Editing an antibody Fv against a bacterial sterol-binding protein

The target is a bacterial sterol-binding protein, or one domain of it: MATNPSDFFAAKAEQLQGASGALDGINATYQFNLSGDDGGNWVIQLSDENKEVREGEEEDAQCVISMTAEDFMAMIGGSLNPQMAFMTGKLRVKGDMGLALKLQSVLA

The starting Fv, with each chain numbered sequentially: VH: EVKLEESGGGLVQPGGSMKLSCVASGFTFSNYAMNWVRQSPEKGLEWVAEIGTKSNNYGTHYAESVKGRFTISRDDSKSSVYLQMNNLRPEDTGIYYCTRKQFTFFLYWGQGTLVTVSA VL: DIVLTQSPASLAVSLGQRATISCRASESLDGPLSTALNWFQQKPGQPPKLLIYSASTLNSGVPARFSGSGSGTDFSLNIHPMEEDDIAMYFCQQDFTLPLTFGGGTKLEIK

Modelled complex:
């Protein structure tokens, strides 16, 4: 029984459309590059006026997160600690580390 | 809708044993770490135990106060998590909650089941 | 173990006014990817309900009158404007390291 990143990001898109005031104050674009089986590329674009999730790549993303799809799903489910994932190289960050500090808030 | 339903609480004598169960529905149970948290008037809220998923070989962790006496386990085919409690003490008295993590925080809680350890 | 000290233990606030609850941690809760401090509300006969995670992020469905702030060792939960529905116990909780620990709680009442 497996949940995949595509289902996660589809659900996140729906959540952000229905959530009033959630994540207000974050004005940023996050890029997720997930490798391996069930991998892909997703963008979360946040502003107070629009909160969007789409498949693809955004050259201007301020925070780029790279990890395997398997590790991403383990992190969401609580069996892979995000801080350990970062320290061991399973989660790589390119760009603004201040935005990376908001990652759990963005993905939750 | 996510639901967690605990059962198995009751009255037990010191030194006795009890097994709590929690049945989950509304999510892919096998993808989520599961936890027990208890609450008593004297100690407040205390984390008790955690069991992970296949991704970490079902790793377990325990509060020091219960280590060696309590065993957390899960059965993914039944969407259930269990807490086997042995050599119970009066200080183990409390309401025991089953919880599901999202990342590192306890997003969903069951209603709790009362365990009373009294001579 | 990380000790969380809440203050005050009890607080009475007039309807429409601001309630502020403090939580102090014995060690910094700042991690590379999160500030590991959460806030829970608990009403009698109910389990705890998550209000705020990662110090300042409002959980889905929680009214905007709740807010959280702080970093390092000093954190606050604010409720403004205070409503009758907010009468409850409030707990901070750290998820920085095991064992996971909770504050002792703050009872919030209407003045």
């Amino acid at each position: 029984m497996a949940t995949n990143p595509s289902d996660f990001f589809a659900a996140k898109a729906e959540q952000l459309q229905g959530a009033s005031g959630a994540l207000d104050g974050i004005n940023a674009t996050y890029q997720f590059n997930l490798s391996g089986d069930d991998g892909g590329n997703w963008v979360i674009q946040l502003s107070d006026e629009n909160k969007e999730v789409r498949e693809g790549e955004e050259e201007d993303a301020q925070c780029v997160i790279s990890m395997t799809a398997e590790d991403f799903m383990a992190m969401i489910g609580g069996s892979l600690n995000p801080q350990m994932a970062f320290m061991t190289g399973k989660l790589r960050v390119k760009g603004d580390m201040g935005l990376a500090l908001k990652l759990q808030s963005v993905l939750a | 809708e996510v639901k967690l339903e605990e059962s198995g609480g009751g009255l037990v004598q010191p030194g006795g044993s009890m097994k709590l169960s929690c049945v989950a529905s509304g999510f892919t149970f096998s993808n989520y770490a599961m936890n027990w948290v208890r609450q008593s008037p004297e100690k407040g809220l205390e984390w008790v135990a955690e069991i992970g998923t296949k991704s970490n070989n079902y790793g377990t962790h325990y509060a020091e106060s219960v280590k060696g006496r309590f065993t957390i386990s899960r059965d993914d085919s039944k969407s259930s998590v269990y807490l086997q409690m042995n050599n119970l003490r009066p200080e183990d008295t409390g309401i025991y909650y089953c919880t599901r993590k999202q990342f590192t925080f306890f997003l969903y809680w069951g209603q709790g089941t009362l365990v009373t350890v009294s001579a | 173990d990380i000790v969380l000290t809440q203050s005050p233990a009890s607080l009475a606030v007039s309807l429409g006014q601001r309630a502020t609850i403090s939580c102090r941690a014995s060690e910094s809760l700042d991690g590379p990817l999160s500030t590991a401090l959460n806030w829970f509300q608990q009403k009698p006969g109910q389990p705890p309900k998550l209000l705020i995670y990662s110090a300042s992020t409002l959980n889905s469905g929680v009214p905007a009158r709740f807010s959280g702030s702080g970093s390092g060792t000093d954190f606050s939960l604010n409720i403004h404007p205070m409503e009758e529905d907010d009468i409850a116990m409030y707990f901070c909780q750290q998820d920085f390291t095991l064992p996971l620990t909770f504050g002792g709680g703050t009872k919030l009442e209407i003045k």

All structures and binding changes here are computed by a model, not measured.

The first variant changes light Gly31 to Ile and ranks worse than the parent sequence. Glycine only grazes target Gln83 and Leu101. Isoleucine rests against Gln83, but light Pro32 loses its contact with that glutamine and light Ser34 its hydrogen bond to it, so the added bulk probably displaces its neighbors.

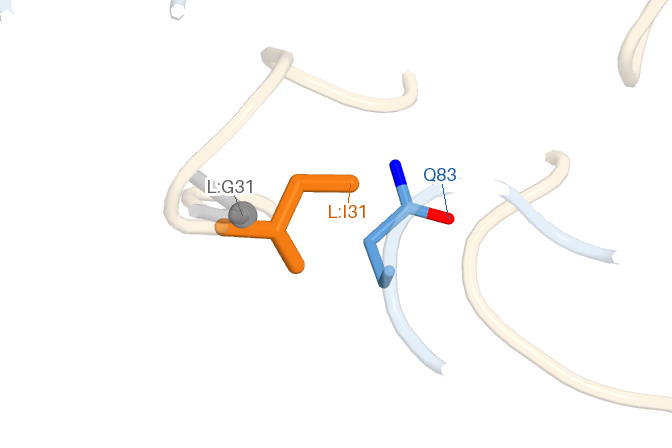
Light Gly31 to Ile beside target Gln83, with the old side chain gray, the new one orange and target residues blue. Throughout, dashed lines are the polar contacts of just the one model drawn; the text counts only contacts that most of the models share.

Heavy Thr28 to Asn, Asn31 to Val and Ser55 to Ile together rank about the same, and the parent sequence stays. Asn28 leans on target Thr3, while Val31 remains peripheral. Ile55 trades a hydrogen bond to target Ser79 for contact with Glu70 and Ala74. Gains and losses may cancel.

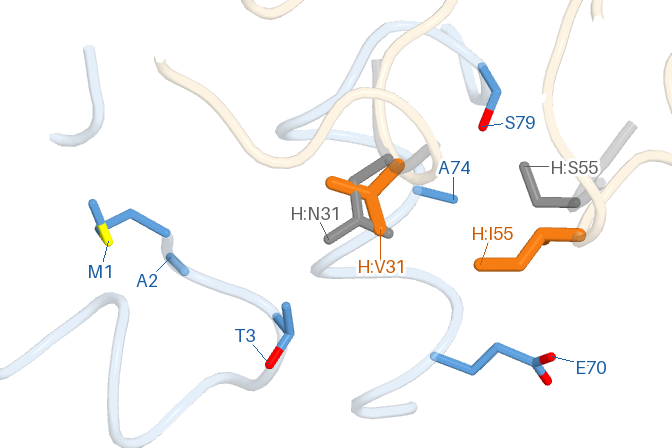
Heavy Ser55 to Ile and Asn31 to Val, with target Met1, Ala2, Thr3, Glu70, Ala74 and Ser79.

With light Ser54 to Thr, the modelled interface is essentially unchanged, and the edit is dropped. Both small hydroxyl residues just brush target Gln104. Heavy Phe105 gains contact with that glutamine, while light Thr57 loses its hydrogen bond to target Ser105.

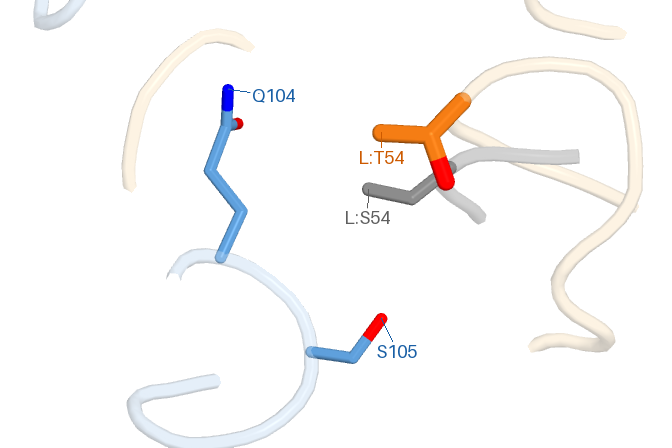
Light Ser54 to Thr near target Gln104 and Ser105.

Heavy Phe103 to Pro is expected to be a far weaker binder. This CDR-H3 phenylalanine sits among target Met75, Ile76, Gln104, Leu107 and Ala108, and makes a backbone-to-backbone hydrogen bond with Ile76. The variant cannot be placed reliably, plausibly because proline fills less of this largely hydrophobic pocket and has no backbone NH to donate.

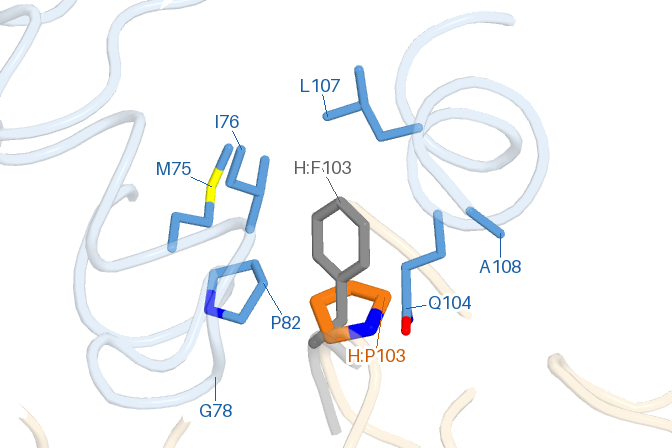
Heavy Phe103 to Pro among target Met75, Ile76, Gln104, Leu107 and Ala108.

Next come light Pro32 to Asn, Leu33 to Lys and Ser34 to Val, and the modelled interface deteriorates sharply. In the parent sequence, this CDR-L1 stretch covers target Pro82, Phe86, Leu91 and Ala100 and hydrogen bonds to Gln83. No dependable complex emerges. A lysine on that greasy patch is a suspect, but the edits cannot be separated.

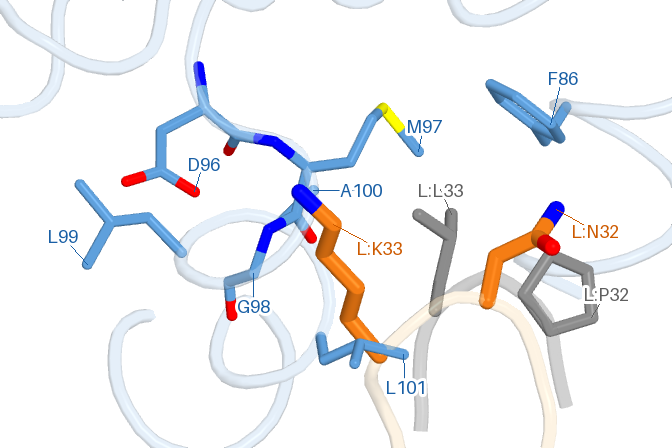
Light Leu33 to Lys and Pro32 to Asn, laid onto the parent pose near target Phe86, Ala100 and Leu101.

A variant with heavy Ser30 to Gly, heavy Tyr32 to Asn and light Ser34 to Asp is inferior by the score. Heavy position 30 has no lasting contact either way. Asp34 hydrogen bonds to target Gln104 and, through the backbone, Gln83. However, Asn32 hardly reaches target Gly77, which the tyrosine covered, and heavy Phe103 loses target Met75. The lost packing may outweigh the polar gains.

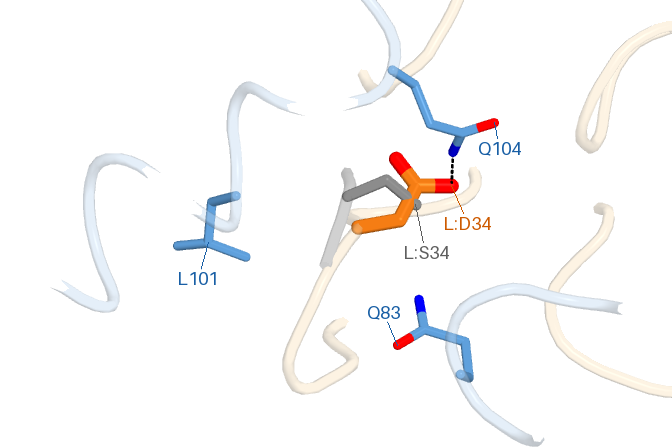
Light Ser34 to Asp with target Gln83, Leu101 and Gln104.

Light Leu33 to Arg, alone, is much less likely to bind, by the model. Leucine nestles against target Pro82, Phe86, Leu91 and Ala100, whereas the arginine variant finds no trustworthy placement. Burying a charge among nonpolar side chains is costly, which could also explain the earlier lysine result.

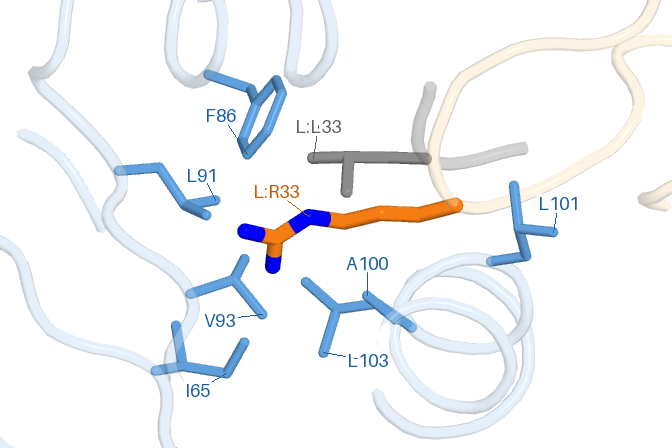
Light Leu33 to Arg, laid onto the parent pose near target Phe86, Leu91, Val93 and Ala100.

Combining heavy Thr53 to Ile with light Leu33 to Gly and Thr57 to Ala ranks worse. Ile53 adds contact with target Ala74 and keeps a backbone hydrogen bond to Ser79, though heavy Ser55 loses its own bond there. Gly33 vacates the hydrophobic patch, and Ala57 cannot keep threonine's hydrogen bond to target Ser105. Any of these losses could contribute.

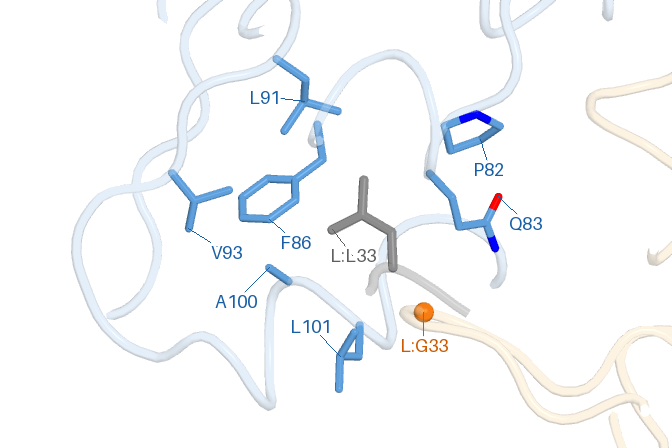
Light Leu33 to Gly with target Pro82, Phe86, Leu91 and Ala100.

Light Pro32 to Glu is expected to be a stronger binder, and this variant becomes the parent sequence. Glutamate keeps proline's contacts with target Gln83 and Phe86 and adds a backbone hydrogen bond to Gln83, although light Ser34 loses its bond to that residue. Replacing proline frees a backbone NH, so the benefit may have little to do with charge.

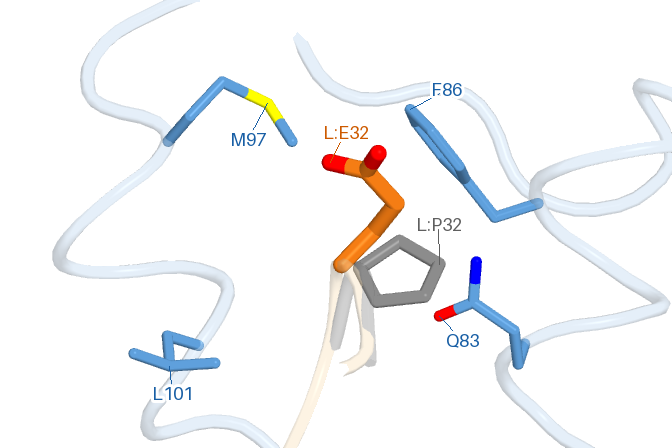
Light Pro32 to Glu with target Gln83, Phe86, Met97 and Leu101.

When heavy Tyr32 goes to Asp, the variant ranks far worse and its position on the target becomes uncertain. Tyrosine lies against target Gly77, where the absence of a side chain lets a ring approach the backbone. A short, charged aspartate is probably a poor cover for that surface.

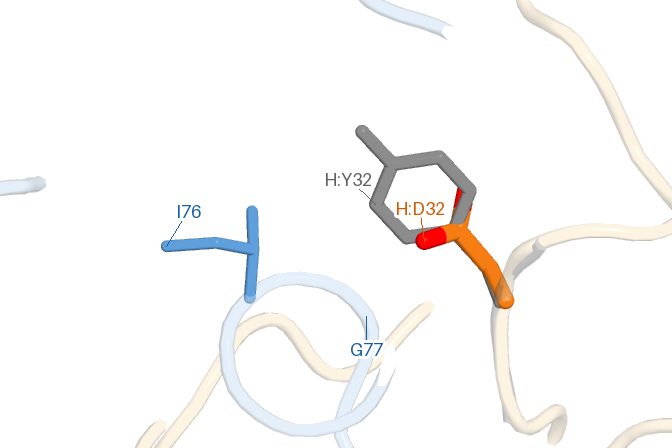
Heavy Tyr32 to Asp, laid onto the parent pose beside target Ile76 and Gly77.

Heavy Phe103 to Trp is less likely to bind, by the model. Tryptophan keeps the backbone bond to target Ile76 and reaches Pro82 and Leu103, but gives up Ala108. Light Ser54 gains a hydrogen bond to target Gln104, while light Leu33 slips off target Leu91. Despite its extra contacts, the larger ring may crowd the site.

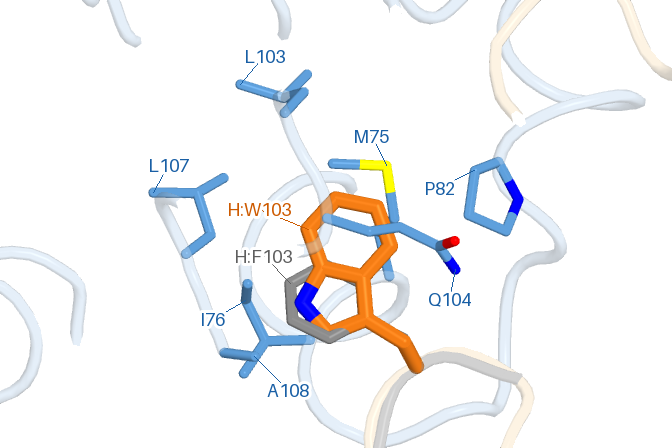
Heavy Phe103 to Trp among target Met75, Ile76, Pro82, Leu103, Gln104, Leu107 and Ala108.

Three heavy edits, Thr28 to Glu, Tyr32 to Phe and Lys101 to Ser, give a variant that is greatly inferior by the score. The original residues touch target Thr3, cover Gly77 and skim Gly77, respectively. With no reliable complex to inspect, the cause is unclear, but keeping a ring at heavy position 32 is not enough here.

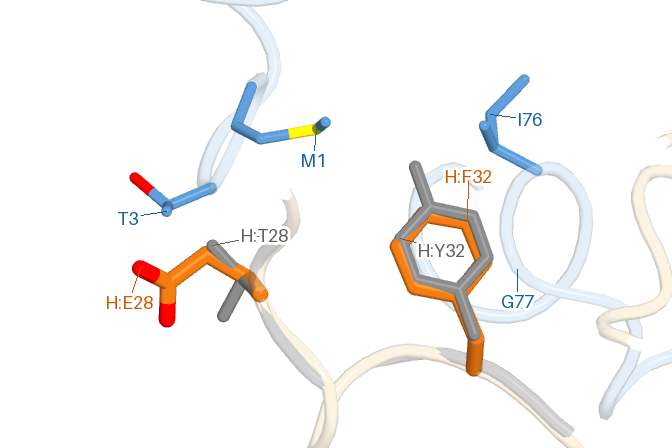
Heavy Tyr32 to Phe and Thr28 to Glu, laid onto the parent pose near target Met1, Thr3, Ile76 and Gly77.

With heavy Ala33 to Val, Phe103 to Tyr and Thr104 to Arg, the modelled interface deteriorates severely, leaving no convincing arrangement. Ala33 had sat against target Gly78, backbone bonded to Gly77, and Thr104 had grazed target Asn81, Pro82 and Gln104. Every edit adds bulk, and tyrosine brings a hydroxyl to the hydrophobic pocket, so crowding or buried polarity could be responsible.

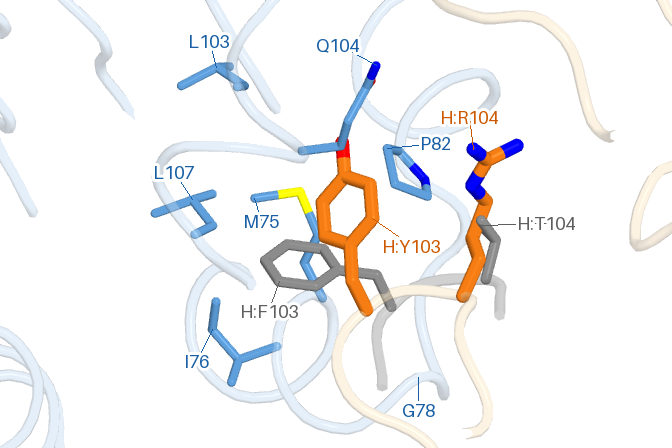
Heavy Phe103 to Tyr and Thr104 to Arg near target Met75, Ile76, Pro82, Gln104 and Leu107.

Heavy Gly52 to Tyr, heavy Phe103 to Leu and light Ser34 to Gly together rank better, and all are carried forward. Leu103 retains phenylalanine's pocket contacts and backbone bond. Tyr52 reaches target Ser79, which glycine did not, and heavy Asn56 joins it; heavy Ser55 loses its bond there and heavy Thr53 switches to a backbone bond. Gly34 surrenders the hydrogen bond serine had by now formed with target Gln104. No edit can be credited alone, but the pocket appears not to require an aromatic.

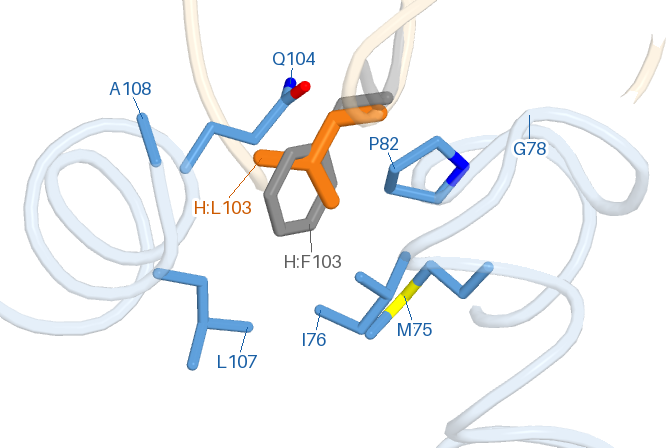
Heavy Phe103 to Leu among target Met75, Ile76, Gln104, Leu107 and Ala108.

The variant with heavy Thr28 to Ile, heavy Phe105 to Trp and light Ser54 to His is expected to be a much weaker binder. Ile28 keeps target Met1 and Thr3, Trp105 adds target Ala108 to its Gln104 contact, and His54 hydrogen bonds to Gln104. The only loss is between light Glu32 and target Met97, so the contacts do not explain a drop this large.

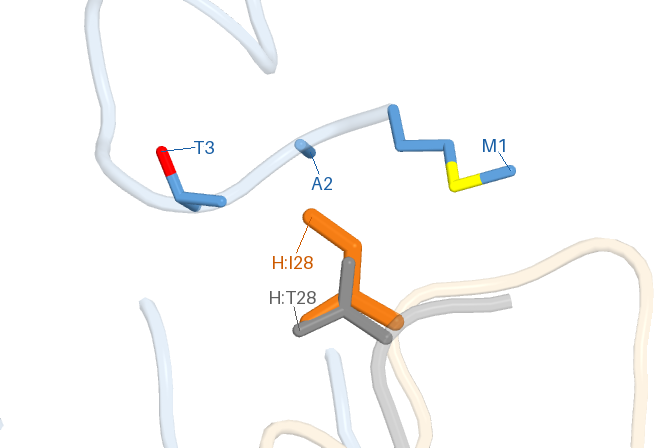
Heavy Thr28 to Ile beside target Met1, Ala2 and Thr3.

Changing light Glu32 to Val improves the modelled interface, and the edit is kept. Glutamate's side-chain hydrogen bond to target Gln83 and its contact with Met97 go. Valine keeps the backbone bond and fits against target Pro82, Gln83 and Phe86. Light Leu33 shifts from target Phe86 and Gln83 toward Met75 and Leu103, and heavy Phe105 moves from target Gln104 to Ala108. A compact nonpolar side chain seems to suit this spot and may let its neighbor settle deeper.

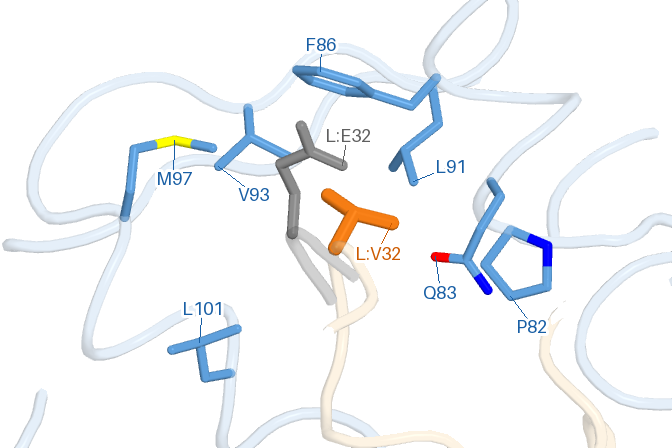
Light Glu32 to Val with target Pro82, Gln83, Phe86 and Met97.

That variant is the best overall, ranking far better than the start, with a confidently predicted interface. It carries heavy Gly52 to Tyr and Phe103 to Leu, plus light Pro32 to Val and Ser34 to Gly.

The final sequence: VH: EVKLEESGGGLVQPGGSMKLSCVASGFTFSNYAMNWVRQSPEKGLEWVAEIYTKSNNYGTHYAESVKGRFTISRDDSKSSVYLQMNNLRPEDTGIYYCTRKQLTFFLYWGQGTLVTVSA VL: DIVLTQSPASLAVSLGQRATISCRASESLDGVLGTALNWFQQKPGQPPKLLIYSASTLNSGVPARFSGSGSGTDFSLNIHPMEEDDIAMYFCQQDFTLPLTFGGGTKLEIK

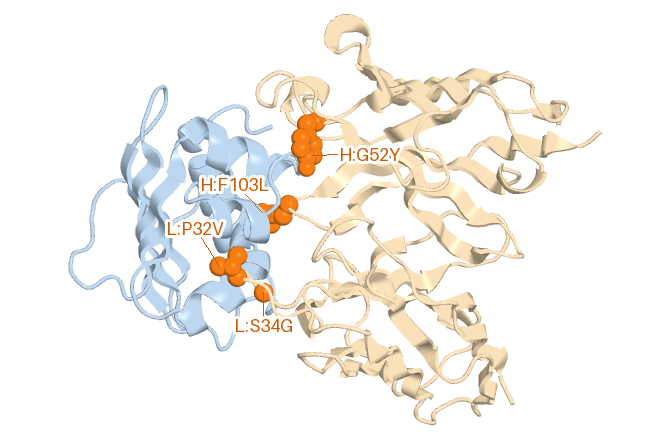
The final complex, with the target pale blue, the binder pale orange and side chains that differ from the start as orange spheres.

For this target, the predictions favor two hydrophobic anchors. Heavy position 103 takes leucine or phenylalanine against target Met75, Ile76, Leu107 and Ala108, with a backbone bond to Ile76. Light Leu33 covers target Met75, Pro82, Leu91 and Leu103. Beside it, light position 32 does best with valine, which meets target Phe86 and allows a backbone bond to Gln83.

Around these anchors, the favored design keeps heavy Tyr32 and small heavy Ala33 against target Gly77 and Gly78, heavy Tyr52 on target Ser79, and light Thr57 hydrogen bonded to target Ser105, though most of these were never varied alone. The predictions argue against proline or tryptophan at heavy 103, positive charge at light 33, aspartate at heavy 32 and isoleucine's bulk at light 31. They also give little reason to chase extra hydrogen bonds to target Gln104, since several variants that gained one ranked worse.